# Residue replacements in a minibinder against a C-CAP/cofactor C-like domain-containing protein

The target is a C-CAP/cofactor C-like domain-containing protein from Chlorophyta.

Target sequence: MEEFVAKGVPKGAPPKAAEPAGKPTGMAALFADLNRGTAVTSGLRKVTDDMKTKNRAPEERSAGQKWTVEHQVGVPDLVIAETEPKQTVYVFGCRDSTIQVRGKVNAISLDRCTKVGLLFESVVSSVELVNCASVAVQCTGTAPTLAIDACDGVQVYLAAASAGDTDITTAKSSSVNITVPGASEEDEPVEVPVPEQFVTRLVDGKWSTHPVSHSAG

Starting binder sequence: MRRPPFSEEFEELMRQAAQARTEADLRRALRALYRFMLRSDRWQDYFPYFLDLFDRYLEMRRRQ

The two are predicted to dock like this:
């Protein structure tokens, strides 16, 4: 029974709890983990191994064509660098993590991620979010297509210069919001909540479906 | 490599966000943080804090 610490443990900053102890539940532990993330790092670095199951990790860099990032938990500064436009990035089963993709890649997919931030520059083809919850995406360059399917809670930030070139599709998704900087620096950013409720009516022998507007303006 | 400290403006935004008690408070805090981040060249440094605040907002909405 001596396998308590087999490897070096990555040192995030110790949790800094200014709040009184009085919460015996797992919610208190969750909030402590969030506070740890806020106190520690703003750096760019490649972080891979300390928080994933070793025997299950697929190749992070296979044949130069595909990056895979699986089962990362609590990694606030994961960076994918040295990218090429033919490469793809597949992110699966990650939680409480922030992933930065530097450079231009062909496509990025997030699948079954929860409380994950994606920061990327440009994609040739698309970004896909599937079966995700509480995801924030920042595009600083160009992205022709963002597809959001079966997600709950998605915030998309686009760059002002390229927002007009981005098509965003949603299916089976809720709480999706798109924010675009104004046409000039003096303009306020535009927020675009994506409809998620629809009414279908038969009018004059024709069926039609329209988003439900809860507010005129 | 050394990171510059966070500005007093950012620290104040995060203090105000910590005081948020309603969904409307959290939405207002998210807007303020986003506007601050638009003026900054340190987007990568701030994004984790935005994500934490965003998740707090979503959790409150889910409980409605």
């Amino acid at each position: 029974m001596e396998e308590f610490v087999a490897k070096g443990v990555p040192k995030g900053a110790p949790p800094k709890a200014a709040e009184p102890a009085g919460k015996p539940t797992g919610m208190a532990a969750l909030f402590a983990d969030l506070n740890r993330g806020t106190a520690v790092t703003s750096g760019l670095r490649k972080v891979t191994d300390d928080m994933k199951t070793k025997n299950r990790a697929p190749e992070e860099r296979s044949a130069g064509q595909k990056w895979t990032v699986e089962h990362q938990v609590g990694v606030p500064d994961l960076v994918i660098a040295e990218t090429e436009p033919k490469q793809t990035v597949y992110v699966f089963g990650c939680r409480d993590s922030t992933i930065q993709v530097r450079g231009k890649v062909n496509a990025i997919s997030l699948d079954r991620c929860t409380k994950v931030g994606l920061l990327f520059e440009s994609v040739v083809s698309s970004v896909e979010l599937v079966n995700c919850a509480s995801v924030a995406v920042q595009c600083t360059g160009t992205a022709p297509t963002l597809a959001i399917d079966a997600c709950d809670g998605v915030q998309v930030y686009l760059a002002a210069a390229s927002a007009g070139d981005t098509d965003i599709t949603t299916a089976k998704s809720s709480s999706v919001n798109i924010t675009v900087p104004g046409a000039s620096e003096e303009d306020e950013p535009v927020e675009v909540p994506v409809p998620e409720q629809f009414v279908t009516r038969l009018v004059d022998g024709k069926w039609s479906t329209h988003p439900v507007s809860h507010s005129a303006g | 490599m050394r990171r510059p400290p966070f500005s007093e403006e950012f620290e104040e935004l995060m203090r105000q966000a910590a005081q948020a008690r309603t969904e409307a408070d959290l939405r207002r805090a998210l807007r303020a943080l986003y506007r601050f981040m638009l003026r900054s060249d340190r987007w990568q440094d701030y994004f984790p804090y935005f994500l934490d605040l965003f998740d707090r907002y979503l959790e409150m909405r889910r409980r409605q």

None of these binders has been made or assayed; all structures and binding effects are predictions.

## 1. D45I/R62H

Relative to the starting binder, which is the initial working design, D45I/R62H is predicted to be detrimental to binding. Binder R62, on helix 3, hydrogen-bonds to target S134 and forms a salt bridge with target D152, whereas binder D45 has no consistent partner. The variant cannot be placed reliably on the target. A shorter, mostly neutral histidine would probably give up the salt bridge, although D45I may also contribute.

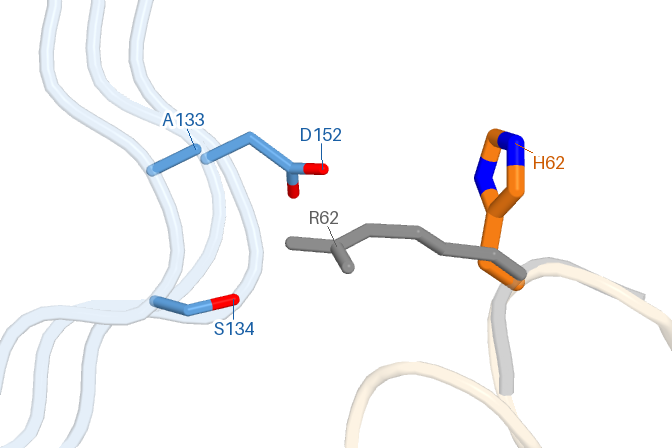
R62H overlaid on the working design's pose, with the old side chain in gray, the new one in orange and target A133, S134 and D152 in blue. In every panel, a dashed line is a polar contact in that particular model; a bond that most other predictions lack is treated as absent in the text.

## 2. F54N/D55Y

As a variant of the working design, F54N/D55Y is a weaker predicted binder. On binder helix 3, F54 lies against target S134, G153, V154 and Q155, while binder D55 pairs with target K115 and hydrogen-bonds to target S134. No dependable pose emerges for the variant. Asparagine removes a broad nonpolar ring and tyrosine removes a complementary charge, so either could account for the decline.

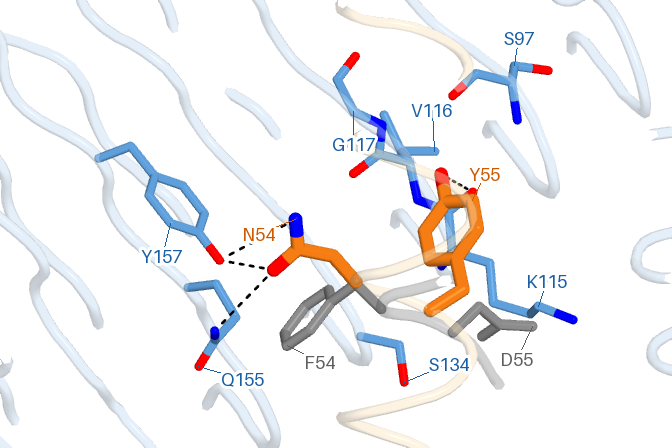
F54N/D55Y, with target residues including K115, S134, Q155 and Y157.

## 3. D55Y/L58Q

D55Y/L58Q versus the working design: predicted to be weaker. Binder L58, a helical turn beyond D55, normally rests on target S134 and G153. The new contacts are uncertain. A second decline with D55Y is consistent with a preference for an acid beside target K115, but its effect cannot be separated from that of L58Q.

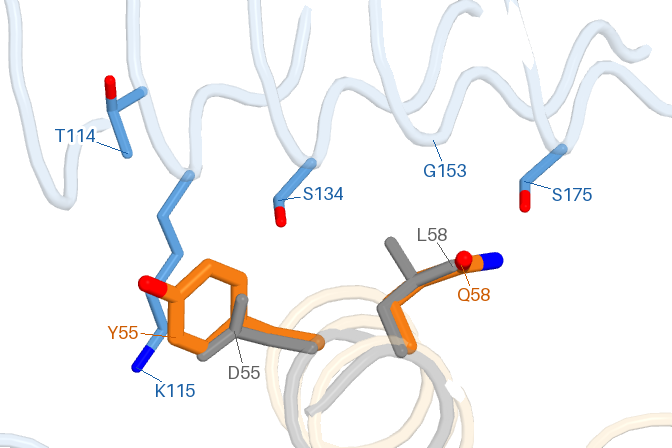
D55Y/L58Q overlaid on the working design's pose, near target K115, S134 and G153.

## 4. R31A/Y49Q

R31A/Y49Q is expected to impair binding relative to the working design. Binder R31 reaches from helix 2 to form a salt bridge with target E191, while binder Y49 on helix 3 makes no persistent target contact. The variant's placement is unresolved. Alanine cannot supply the ion pair, which is a plausible cause, though an indirect effect of Y49Q remains possible.

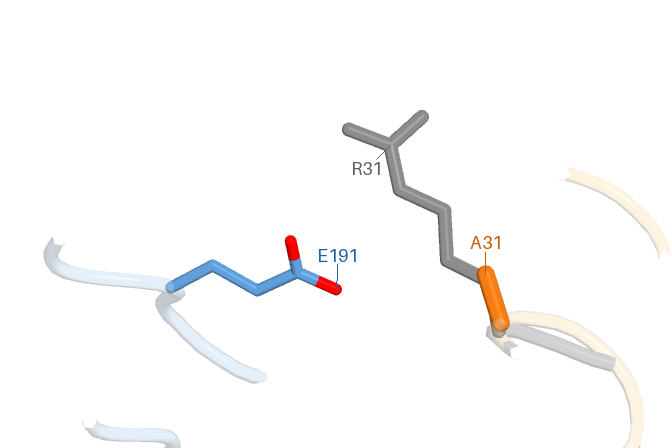
R31A overlaid on the working design's pose, beside target E191.

## 5. Y49T/L51F

Y49T/L51F is modelled as a weaker binder than the working design. Of these helix 3 residues, only L51 steadily engages the target, lying along its K115, V116 and G117. The variant has no well-defined pose. Because glycine lets a neighbouring side chain approach the backbone closely, a rigid phenyl ring may fit less well than leucine. Threonine at binder position 49 could also destabilize the helix.

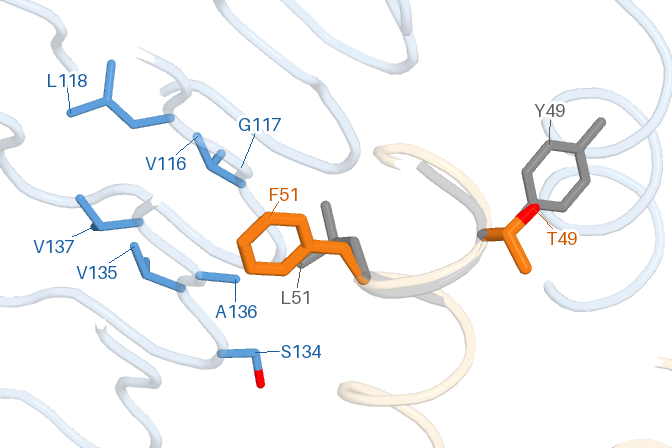
Y49T/L51F overlaid on the working design's pose, near target V116, G117, L118 and A136.

## 6. W43H/R62H

W43H/R62H versus the working design: weaker in the prediction. Binder W43, early in helix 3, covers target L119, Q138 and Y157 and hydrogen-bonds to that glutamine. Neither histidine can be located with confidence. The pair may loosen both ends of the helix, reducing nonpolar coverage at one and removing the salt bridge to target D152 at the other.

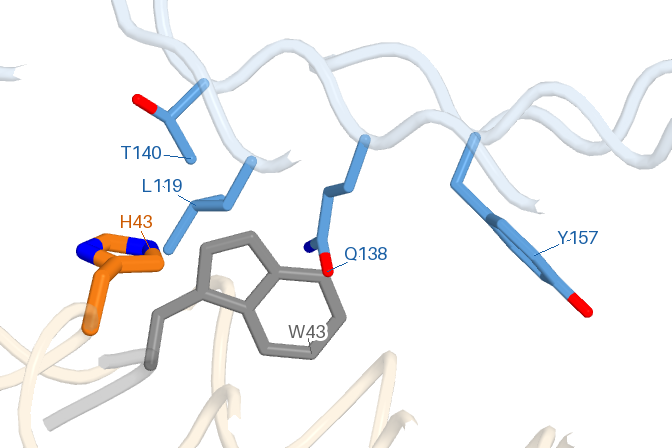
W43H, with target L119, Q138, T140 and Y157.

## 7. R35D/F47H

Relative to the working design, R35D/F47H is predicted to harm binding. Binder R35 on helix 2 pairs with target E188, and binder F47 on helix 3 spans the target strand segments G117–L119 and A136–Q138. The modelled complex is too uncertain to assign new contacts. Aspartate would bring a like charge toward the glutamate, and histidine would put a polar ring on a largely nonpolar patch; either could be costly.

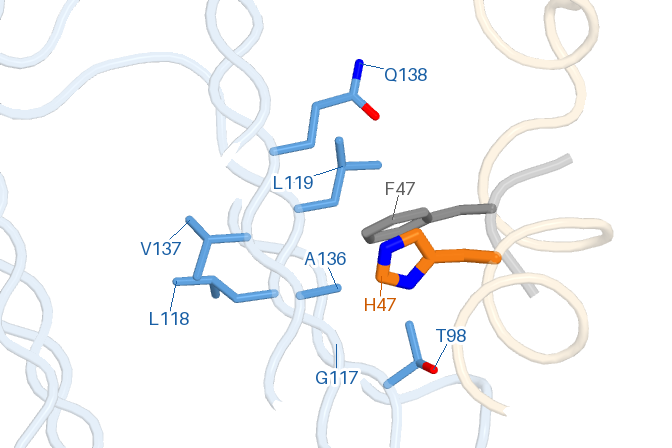
F47H, with target residues including G117, L119, A136 and Q138.

## 8. F50Y/L51R

As a variant of the working design, F50Y/L51R is expected to bind more weakly. In the middle of binder helix 3, F50 meets target Q155 and Y157, while its neighbour L51 contacts target K115–G117. No reliable arrangement is found for the variant. Arginine may be poorly accommodated near the target lysine, and the added tyrosine hydroxyl may carry a cost of its own.

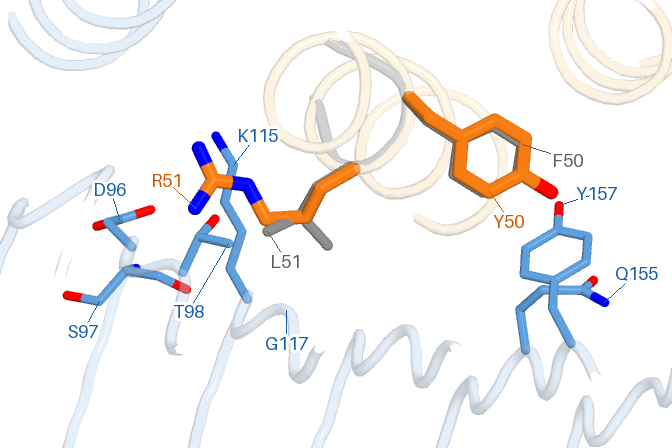
F50Y/L51R overlaid on the working design's pose, near target K115, G117, Q155 and Y157.

## 9. R3K/F54Q

R3K/F54Q versus the working design: computed to be weaker. R3K conserves charge in a binder loop with no regular target contact, whereas F54Q removes the ring lying on target S134 and G153–Q155. The variant's binding mode is unclear. Loss of the ring is the likelier cause, in keeping with the F54N variant, although neither amide is tested alone.

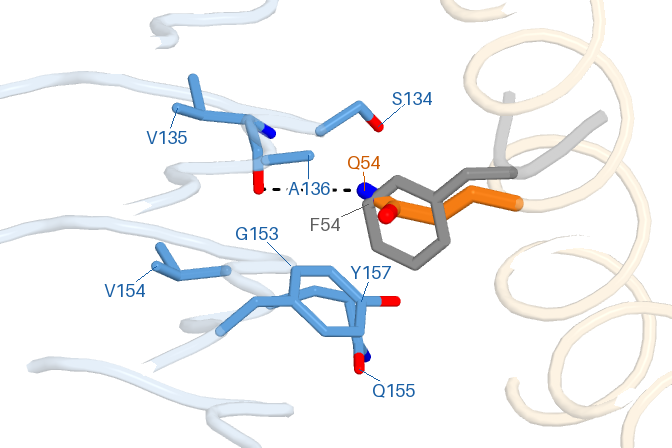
F54Q, with target residues including S134, G153, V154 and Q155.

## 10. W43F/L58N

Relative to the working design, W43F/L58N is predicted to be highly beneficial for binding, and both replacements are carried forward. Binder F43 keeps contact with target L119 and Q138, but gives up the tryptophan's hydrogen bond and its contact with target Y157. Binder N58 exchanges leucine's packing for a hydrogen bond to target S134.

The binder also shifts. Its R61 gains a salt bridge with target D152 and packing against target S175, and its D55 settles against target S134. Meanwhile, binder F47 leaves target Q138 and binder F50 leaves target Q155.

The gain may reflect better seating of the polar end of helix 3, but neither replacement can be credited alone. Phenylalanine stays nonpolar where histidine does not, and asparagine may suit the distance to the serine better than glutamine, though those earlier variants each carry another change.

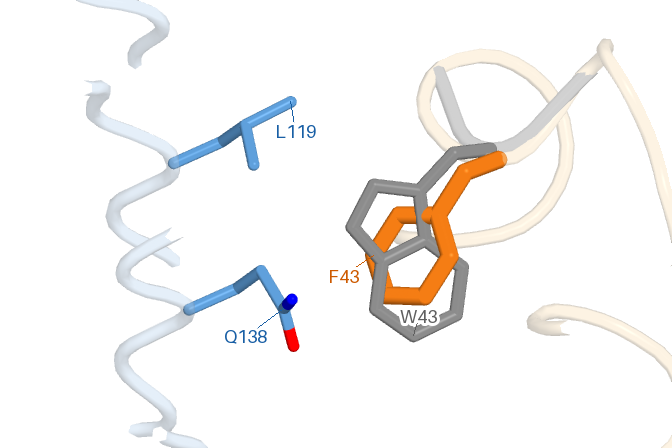
W43F beside target L119 and Q138, with the previous binder overlaid on the new pose.

## 11. P48L/Y57H

As a variant of the new working design, P48L/Y57H is a much weaker predicted binder. On helix 3, binder P48 touches target P76, and leucine keeps that contact while adding target D96 and S97. Binder Y57 rests against target G217 and hydrogen-bonds to its backbone, but histidine finds no lasting partner.

In the altered pose, binder L51 gains target A136 and binder Q44 loses target Q100. The added contacts apparently fail to offset the lost tyrosine interactions, or a change in local helix geometry on removing proline.

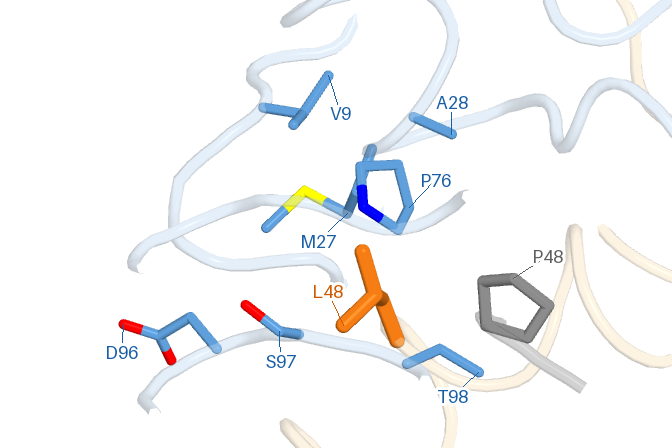
P48L, with target residues including P76, D96 and S97.

## 12. R3D/R61S

R3D/R61S versus the working design: predicted to be far weaker. Binder position 3 has no stable target contact before or after. On helix 3, serine loses all of R61's interactions, namely the salt bridge to target D152 and the hydrogen bond and packing with target S175.

As the pose moves, binder R62 loses its hydrogen bond to target S134, and binder Q44 separates from target Q100 and L119. This suggests that the long, cationic R61 helps position the whole helix, although the charge reversal at position 3 may also matter.

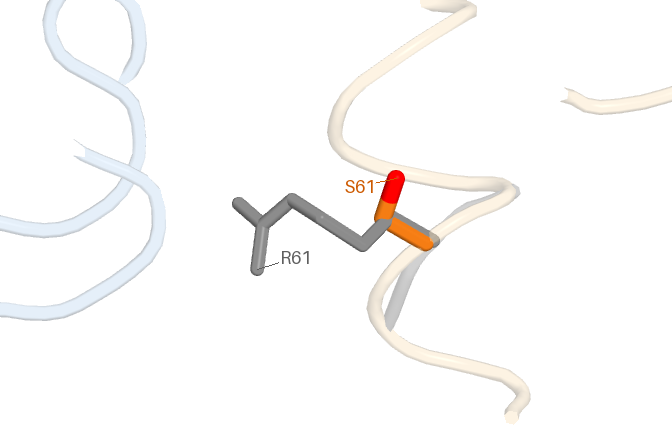
R61S, with the previous binder overlaid on the new pose and no target residue near enough to be drawn.

## 13. F50E/F54W

F50E/F54W is expected to be strongly detrimental to binding relative to the working design. Binder E50 keeps contact with target Y157 and adds a hydrogen bond to it, but loses target A136. Binder W54 also hydrogen-bonds to target Y157 and lies against target Q155 and N177, abandoning the phenylalanine's contacts with target S134, V135, G153 and V154.

The repositioned binder pairs its R27 with target E191 and brings its L51 against target V135. Its Q44 trades target Q100 and L119 for T98, and its P48 loses target P76. The new polar interactions seem a poor substitute for two well-fitted phenyl rings, and tryptophan may be too large for the site.

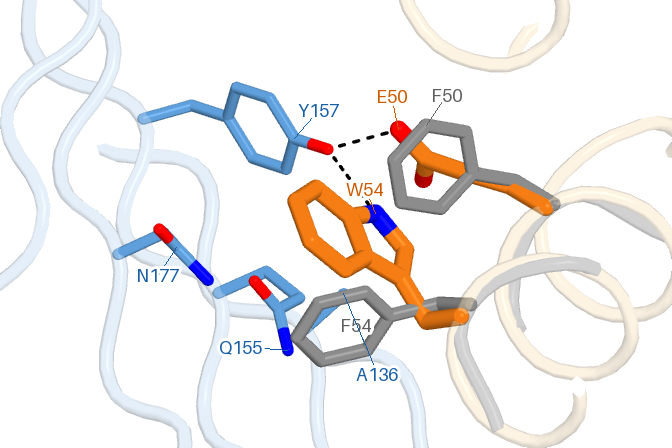
F50E/F54W near target A136, Q155, Y157 and N177, with the previous binder overlaid on the new pose.

## 14. L38Y/Q44E

As a variant of the working design, L38Y/Q44E is a stronger predicted binder, and both replacements are retained. Binder Y38 on helix 2 rests on target P181, as leucine does. Binder E44 on helix 3 keeps contact with target L119 and now hydrogen-bonds to target Q100, which glutamine only touches. A shift in pose also brings binder Y34 against target Q138.

Carboxylates are good acceptors for amide donors, and aromatic rings stack well on proline, so either replacement or both could underlie the gain.

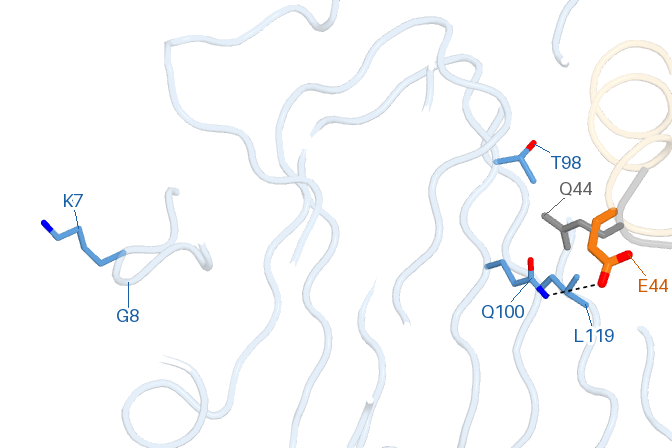
Q44E, with target residues including T98, Q100 and L119.

## 15. F6K/F54Q

F6K/F54Q versus the working design: far weaker by prediction, and not retained. Binder F6 lies in a loop without a consistent target partner, while binder F54 covers target S134, V135 and G153–Q155. The variant cannot be positioned with any certainty. Removing the ring at position 54 is again the simplest explanation, though F6K might disturb the binder's own fold.

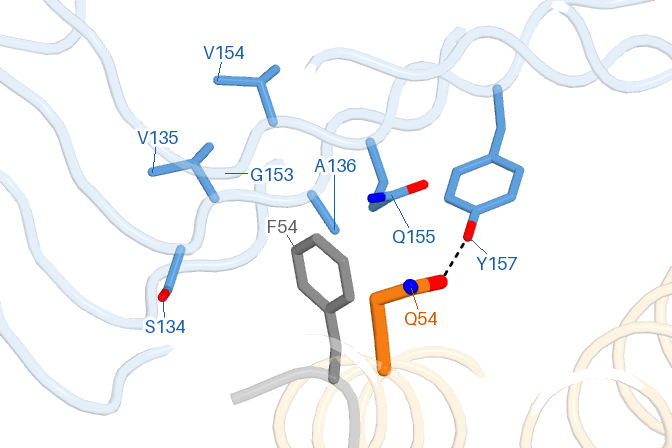
F54Q, with target residues including S134, V135, G153 and Q155.

## Final design

The best design is L38Y/W43F/Q44E/L58N. It is predicted to bind far better than the starting binder, and its interface is modelled with confidence.

Final binder sequence: MRRPPFSEEFEELMRQAAQARTEADLRRALRALYRFMYRSDRFEDYFPYFLDLFDRYNEMRRRQ

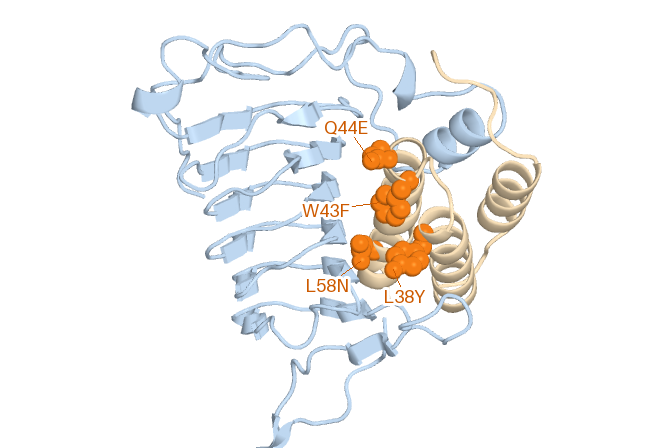
The final complex, with the target in pale blue, the binder in pale orange and side chains that differ from the start as orange spheres.

## What the target favors

The predictions favor a helix that lays a nonpolar face across the target's strands, here binder F43, F47, F50, L51 and F54 over the surface around target G117, L119, A136, Q155 and Y157. Phenylalanine at position 54 has the most support, since variants carrying asparagine, glutamine or tryptophan there all fare worse. Because replacements come in pairs, each positional preference remains an inference.

Around this core, the predictions favor matched polar groups. Binder E44 bonds to target Q100, binder D52 and D55 sit beside target K115, binder N58 bonds to target S134, and binder R61 and R62 pair with target D152. On helix 2, binder R31 and R35 complement target E191 and E188, while binder Y34 covers target Q138 and Y157 and binder Y38 covers target P181.

The predictions argue against polar or oversized side chains in the core, removal of the charges that pair with the target, and replacement of binder P48 and Y57 together. They favor added hydrogen bonds at the rim of the interface when the central nonpolar fit is preserved.